Nanobody design against the Pikminvirus pikmin minor tail protein

Target sequence, from the minor tail protein of Pikminvirus pikmin: MVTTSIGASQNMGAPWGAFHGGVTTWNNVRYAKNGNIKIQLTDVSPGGVVFYKAVMKIWVCDINGNAILGPATVTKYWGSDSAWVTIGSFTPSRGGKTVIGPDGKPLGAFRLRTSFDHISLDSAGRPMPSPTWGSWTANLYHH

Starting nanobody, numbered sequentially along its chain: EVQLVESGGGLVQAGGSLRLSCVASGIDVRNSFIAWYRQPPGNERDWVATIARSLIHYADSVKGRFTVSRDNAKNTLYLQMNSLEPEDTATYYCWDVEADIWGQGTLVTVSS

The two are predicted to dock like this:
């Protein structure tokens, strides 16, 4: 079982209007055994504003960047980590590349894809429009 | 679908009070990000107040005079307006920021 702290920066949009956050398929290749892949958002920092709520969509992709699980929706409010959300049940052969792990069991490759929308306030408490460039962190769980 | 319906507007003398209601459907006001705005005649909409779970903020021009509250059982937000002044004359709207849905508005007229 593996739990890893991960994070990145990307464009983050609002749920309204024409400026939804862009979708990013990350190049980092990870390896997992058969089983659930889960995520918990721990921070969202949408550049220079007071964050209130973020909604992440997250996929598991194969080595070529094609989605094989998800999207799952993860909601995070200011001041607390999100709930753990299961993206789906991963099968190593679906990743398009398999290796043998140290315990002799197969590991399948996977990549992540994410998008974010957020709602934030200015210093006076007025709703702020997005989009913005921001950062996020999460805990990733897999077998 | 999300709908917001404001009510409670009317004519009031300066120094008086009114309570506006914003009745919501399709969302739960407890976990919603709602803002009150007002549009004075011939002007753009101005921000009045924000309520987002436990976060409540007011525009400087209404602090100490206006209070936002929530009745979860009725799925309703209230805007209590005290010490009203003629410059508070406007159509008042509630806005679900997340859904980008506005109510139809309720007119408040404050006479001198």
């Amino acid at each position: 079982m593996v739990t890893t702290s991960i994070g990145a920066s990307q464009n983050m949009g609002a749920p309204w209007g024409a400026f939804h956050g862009g979708v990013t398929t990350w190049n980092n290749v990870r390896y997992a055994k058969n089983g659930n892949i889960k995520i918990q958002l721990t921070d969202v920092s949408p550049g220079g504003v007071v964050f209130y709520k973020a909604v992440m969509k997250i996929w598991v992709c194969d080595i070529n960047g094609n989605a094989i699980l998800g999207p799952a929706t993860v909601t995070k409010y200011w001041g607390s980590d999100s709930a753990w959300v299961t993206i789906g049940s991963f099968t190593p052969s679906r990743g398009g590349k398999t290796v043998i792990g140290p315990d002799g069991k197969p590991l399948g490759a996977f990549r992540l894809r994410t998008s974010f929308d957020h709602i934030s306030l200015d210093s006076a408490g007025r709703p702020m429009p997005s989009p913005t460039w921001g950062s996020w962190t999460a805990n990733l769980y897999h077998h | 679908e999300v709908q917001l319906v404001e009510s409670g507007g009317g004519l009031v003398q300066a120094g008086g009070s009114l309570r506006l209601s914003c009745v919501a459907s399709g969302i739960d006001v407890r976990n919603s990000f709602i803002a009150w705005y007002r549009q004075p005649p011939g002007n753009e909409r101005d921000w009045v107040a924000t309520i987002a779970r436990s976060l409540i903020h007011y525009a400087d021009s209404v602090k100490g005079r206006f209070t936002v509250s929530r009745d979860n059982a009725k799925n309703t937000l209230y805007l209590q307006m005290n010490s009203l002044e003629p410059e508070d004359t406007a159509t008042y709207y509630c806005w679900d920021v997340e859904a980008d849905i506005w109510g139809q508005g309720t007119l408040v007229t404050v006479s001198s």

Every structure and every verdict on binding here comes from computation rather than experiment.

1. With the starting nanobody as our reference, we make three mutations in CDR3: V to I at position 97, E to Y at position 98 and D to N at position 100. Predicted binding is weaker. In the reference, binder V97 rests against target W16 and P127, while binder E98 forms a salt bridge with target K53. Tyrosine cannot keep that charge pair, but this design has no reliable placement, so the cause stays open.

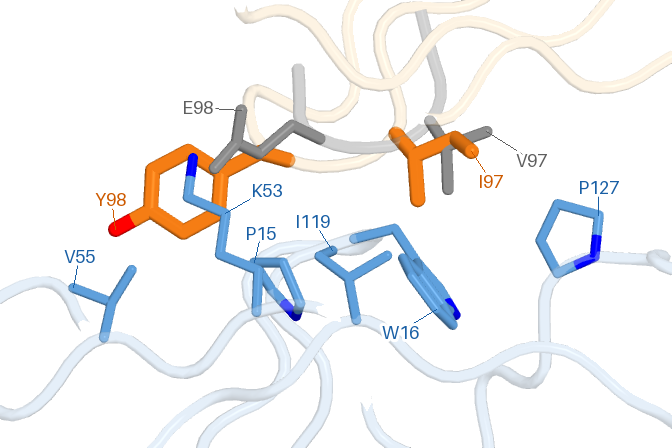
E to Y at position 98 and V to I at position 97, old side chains gray and new ones orange, with target W16, K53 and P127 in blue. Only one of the repeated predictions is pictured each time, with dashes for its possible hydrogen bonds; the discussion ignores those that don't recur across predictions.

2. Again from the start, we change F to D at position 33 in CDR1 and W to L at position 95 in CDR3. The pair is predicted to diminish binding sharply. Binder F33 lies against target Y52, I119, L121 and P127, and binder W95 shares that proline. The new arrangement is uncertain, but a charge and a smaller side chain probably cover this hydrophobic patch poorly.

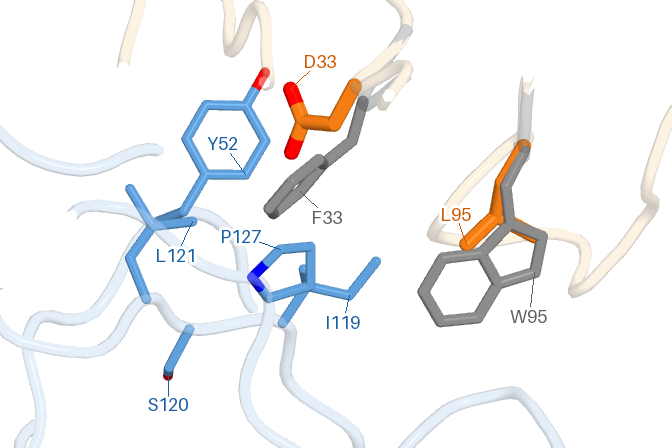
F to D at position 33 and W to L at position 95, overlaid on the reference pose beside target Y52, I119 and P127.

3. Now take H to K at position 57 in CDR2, with E to Y at position 98. Predicted binding is much stronger, and this becomes the reference. Binder K57 meets target A124 and G125, as histidine did. Binder Y98 gives up the salt bridge but keeps target K53 and I119, reaches P15, V55 and D117, and makes a backbone hydrogen bond to W16. Elsewhere, binder N31 gains a backbone hydrogen bond to target Y77, and binder F33 picks up target K53 and Y77, though binder W47 and L55 leave target A124 and Y52, respectively. The broad tyrosine ring plausibly helps, yet design 1 had it too, so we cannot credit it alone.

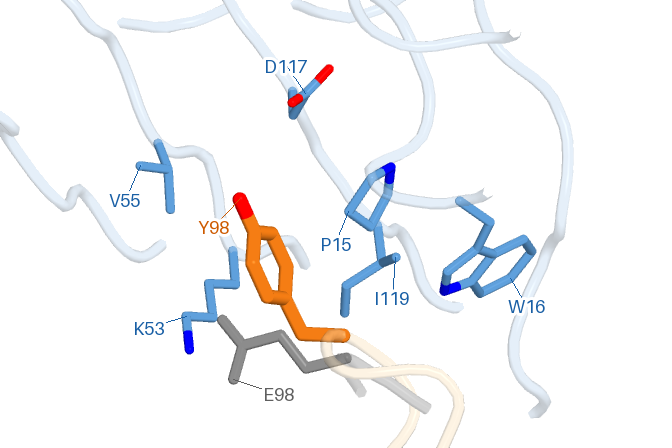
E to Y at position 98, among target P15, W16, K53, V55, D117 and I119.

4. Next come A to G at position 35 in CDR1 and, in CDR2, T to L at position 50 and L to R at position 55. Predicted binding is far weaker, with no dependable pose. Binder T50 hydrogen bonds to the backbone of target G125, which a leucine side chain cannot do. Binder L55 sits against target F51 and W78, where a charge may be unwelcome.

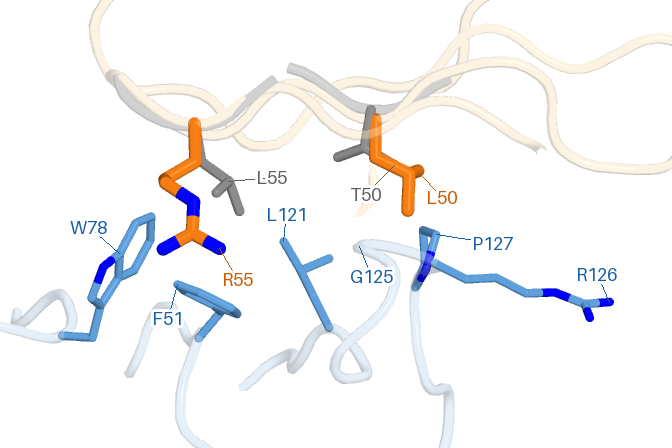
T to L at position 50 and L to R at position 55, overlaid on the reference pose near target F51, W78 and G125.

5. We try F to L at position 33 and K to I at position 57. Together they are predicted to diminish binding greatly. In the reference, binder F33 nestles among target Y52, K53, Y77, W78, I119 and L121. Leucine may be too small for this aromatic-rich site, although the new contacts are unresolved and the lysine's loss could also matter.

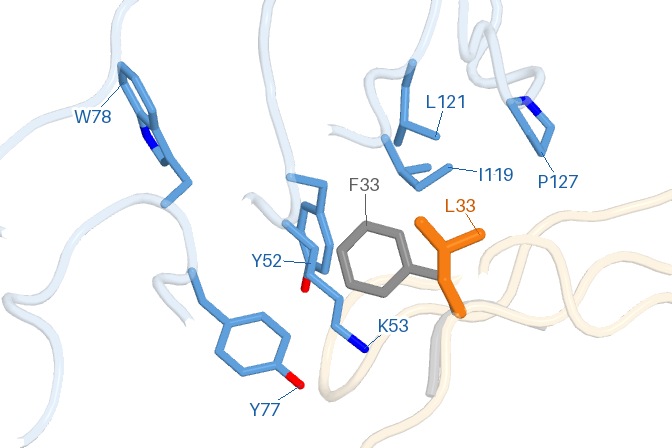
F to L at position 33, with target Y52, Y77, W78 and L121.

6. This design combines L to I at position 55, K to S at position 57 and D to F at position 100. Predicted binding comes out much weaker. The original residues touch target F51 and W78, A124 and G125, and W16, respectively. Altered branching, shorter reach or added bulk could each disturb the fit, and no trustworthy structure tells us which.

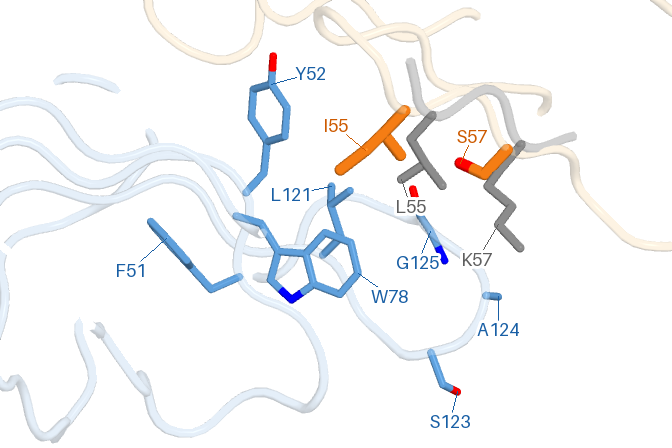
K to S at position 57 and L to I at position 55, near target F51, W78, A124 and G125.

7. Consider R to W at position 53 in CDR2, with D to L at position 100. These mutations are predicted to diminish binding substantially. Binder R53 leans on target Y77, and binder D100 on target W16. The replacements cannot be placed with confidence, but an aromatic neighbor apparently does not guarantee that a more hydrophobic residue will fit.

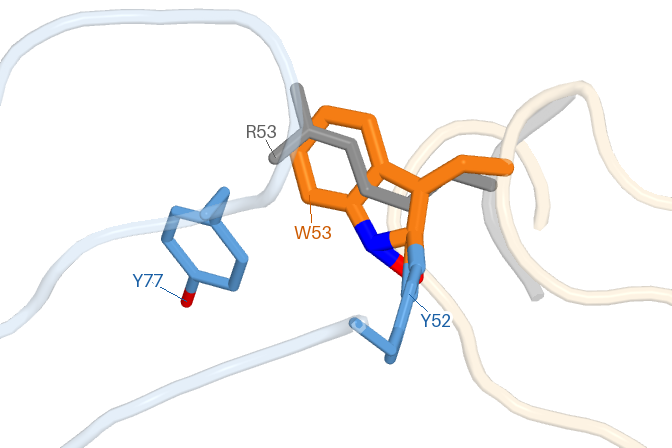
R to W at position 53, beside target Y52 and Y77.

8. Here we make L to I at position 55, K to H at position 57 and Y to E at position 98. Predicted binding is far weaker. Binder E98 recovers its salt bridge with target K53 but loses P15, V55, D117 and the hydrogen bond to W16. Binder I55 leaves target F51 and W78, binder H57 keeps only target G125, and binder N31 loses its bond to target Y77. The charge pair seems unable to repay so much lost contact.

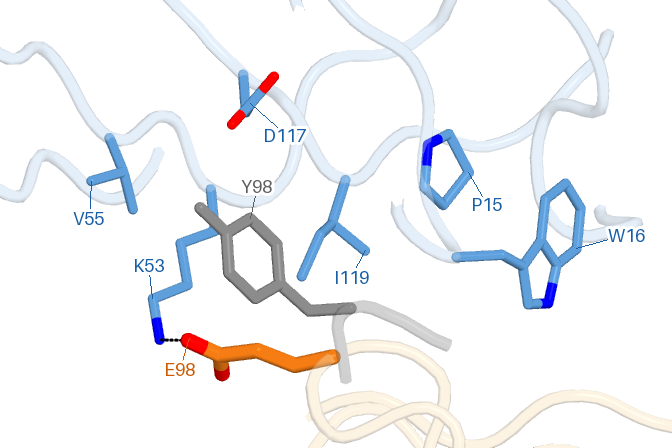
Y to E at position 98, with target W16, K53, V55 and I119.

9. In CDR3, we change A to G at position 99 and D to K at position 100. The result is much weaker predicted binding. Binder A99 only grazes target W16, while binder D100 lies against it. Glycine may loosen the loop, or the reversed charge may disturb it, but the modelled complex is too uncertain to say.

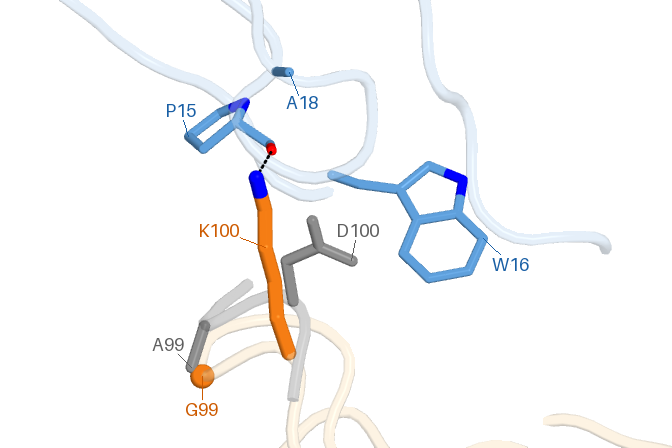
A to G at position 99 and D to K at position 100, near target P15, W16 and A18.

10. Now we pair V to L at position 97 with Y to L at position 98. This is predicted to diminish binding severely, and no clear pose emerges. In the reference, both binder residues touch target I119 and make backbone hydrogen bonds to target W16. Leucine offers the same backbone groups, so side-chain shape probably helps hold this stretch in place.

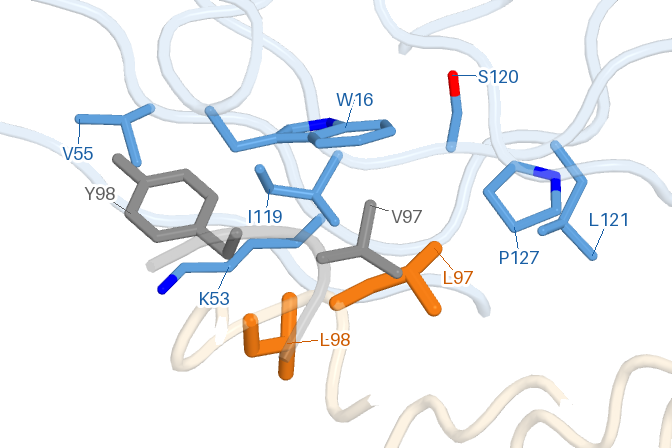
V to L at position 97 and Y to L at position 98, with target W16, K53, I119 and P127.

11. We turn to A to W at position 52 in CDR2 and D to G at position 100. Predicted binding is a great deal weaker. Binder A52 just brushes target W78 and L121, and there may be no room for tryptophan. Glycine also removes the side chain beside target W16. Without a settled pose, both explanations remain guesses.

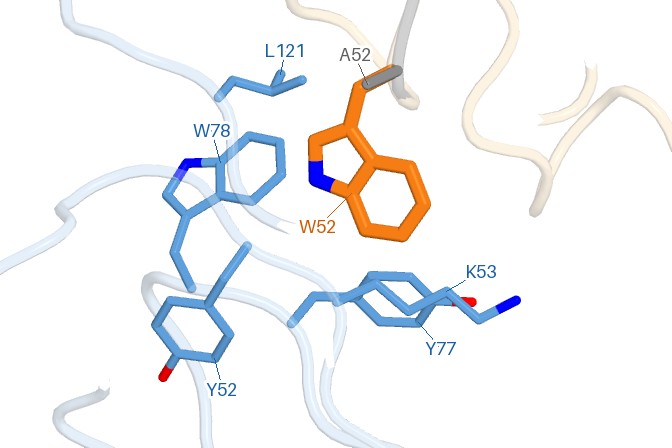
A to W at position 52, overlaid on the reference pose among target Y52, W78 and L121.

12. Take N to D at position 31 in CDR1, V to I at position 97 and D to N at position 100. The combination is predicted to boost binding and becomes the reference. Binder D31 keeps the backbone bond to target Y77, binder I97 keeps target W16, I119 and P127, and binder N100 stays on target W16. The nanobody's framework W47 gains target P127, but such similar contacts explain little. Notice that this is design 1 plus binder D31 and K57: the same CDR3 fares differently in different surroundings.

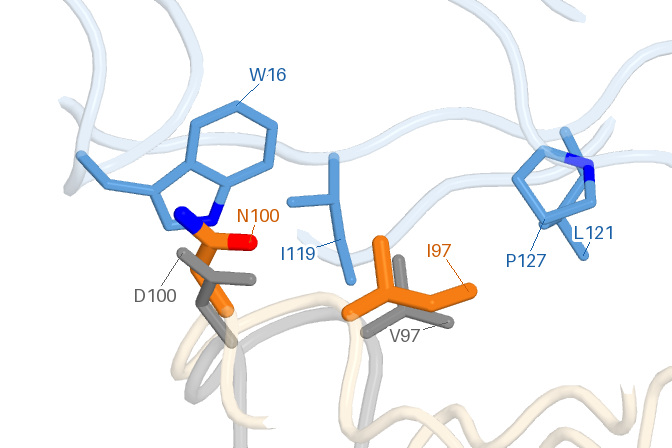
V to I at position 97 and D to N at position 100, beside target W16, I119 and P127.

13. We introduce F to W at position 33, Y to P at position 98 and N to R at position 100. Predicted binding is weaker. Binder W33 retains the phenylalanine's partners, but binder P98 holds only target I119, and binder R100 shifts from target W16 to P15. The backbone bonds to target W16 and Y77 disappear. Proline, lacking both an aromatic ring and a backbone NH, is a likely culprit.

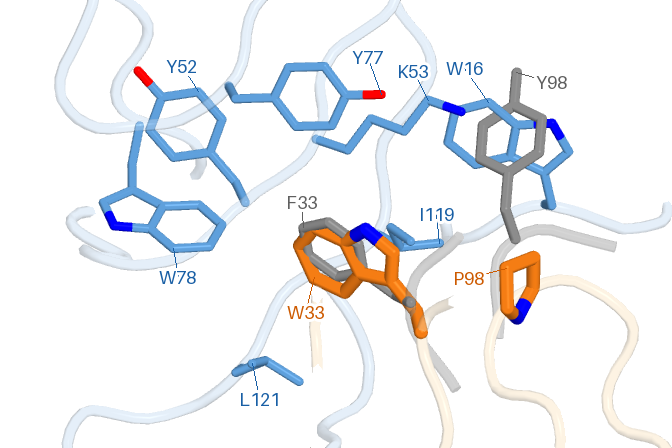
F to W at position 33 and Y to P at position 98, with target W16, Y52, Y77 and I119.

14. Within CDR2, we make R to Q at position 53, L to E at position 55 and K to F at position 57. These are predicted to diminish binding markedly. Binder Q53 still meets target Y77, and binder F57 adds target L121, but binder E55 has no stable partner. Binder F33 loses target W78 and L121, and binder D31 its bond to target Y77. A carboxylate probably suits target F51 and W78 poorly, and the new ring may compete for L121.

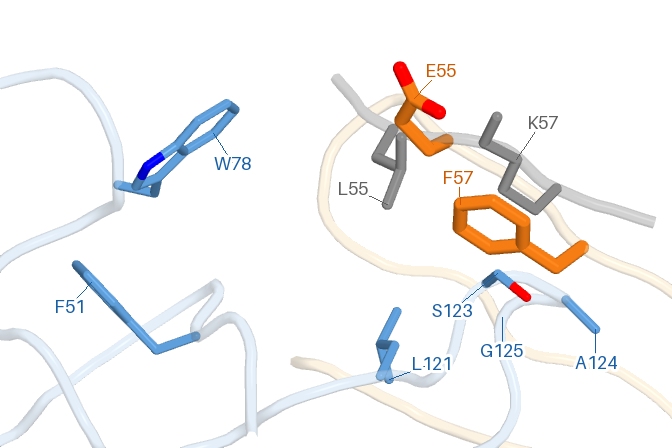
K to F at position 57 and L to E at position 55, near target F51, W78 and L121.

15. Next are D to N at position 31, I to M at position 97 and Y to F at position 98. Predicted binding is much weaker, with no credible placement. Asparagine made the bond to target Y77 in design 3, so suspicion falls on CDR3. Flexible methionine may fit target I119 and P127 less snugly, and phenylalanine lacks a hydroxyl that could suit target K53 and D117.

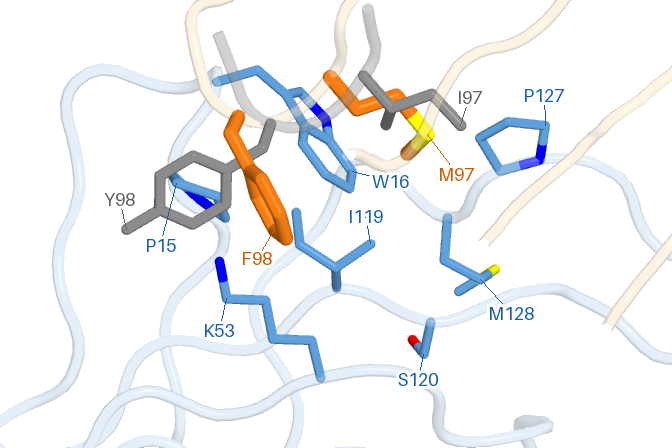
Y to F at position 98 and I to M at position 97, with target W16, K53, I119 and P127.

16. We combine A to W at position 35, Y to W at position 98 and N to L at position 100. This design is predicted to diminish binding heavily. Binder A35 sits at the edge of target P127, and binder Y98 already spans target P15, K53 and I119. Tryptophan may crowd either site, and leucine may disturb the contact with target W16, though the new geometry is unclear.

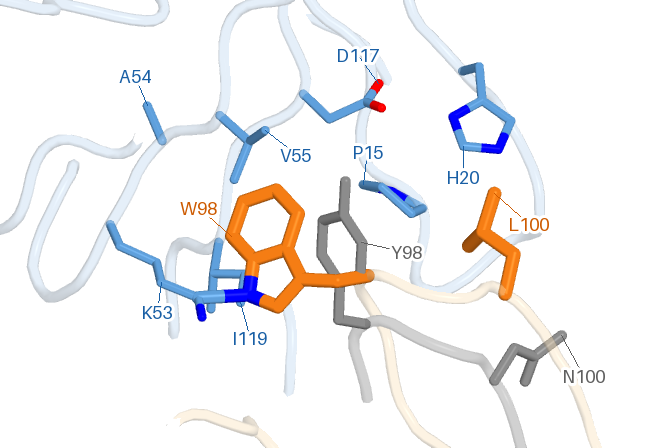
Y to W at position 98 and N to L at position 100, near target P15, K53, V55 and D117.

The best overall is design 12, carrying D31, K57, I97, Y98 and N100. Its predicted binding is much stronger than the starting nanobody's, and its modelled interface is moderately confident.

Its sequence: EVQLVESGGGLVQAGGSLRLSCVASGIDVRDSFIAWYRQPPGNERDWVATIARSLIKYADSVKGRFTVSRDNAKNTLYLQMNSLEPEDTATYYCWDIYANIWGQGTLVTVSS

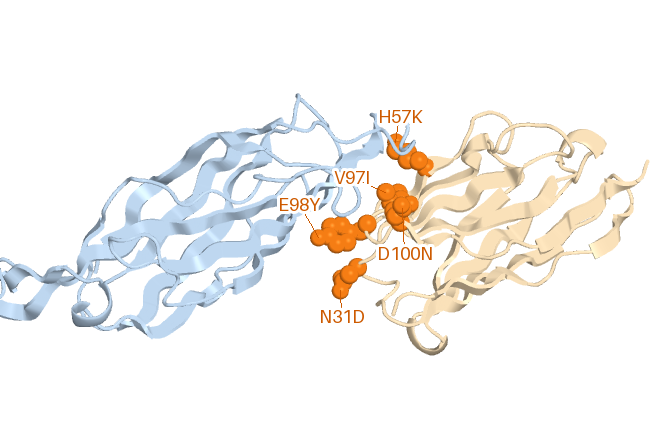
The whole final complex, target pale blue and binder pale orange, with side chains that differ from the start as orange spheres.

So what does this target want? The predictions favor two aromatic anchors on the binder: F33 among target Y52, Y77, W78, I119 and L121, and Y98 across target P15, K53, V55, D117 and I119. They favor a branched isoleucine or valine at binder position 97, with backbone hydrogen bonds from positions 97 and 98 to target W16, and from position 31 to target Y77.

Around that core, the favored binder keeps W47 and W95 against target P127, the T50 hydroxyl at target G125, hydrophobic L55 on target F51 and W78, and K57 beside target A124 and G125. It stays small at positions 35 and 52, and compact and polar at 100.

The predictions argue against charge at binder positions 33 and 55, and against replacing Y98, even with another aromatic or a salt bridge partner. Because every design changes several residues, these preferences are inferred from combinations, and none is established for a single mutation.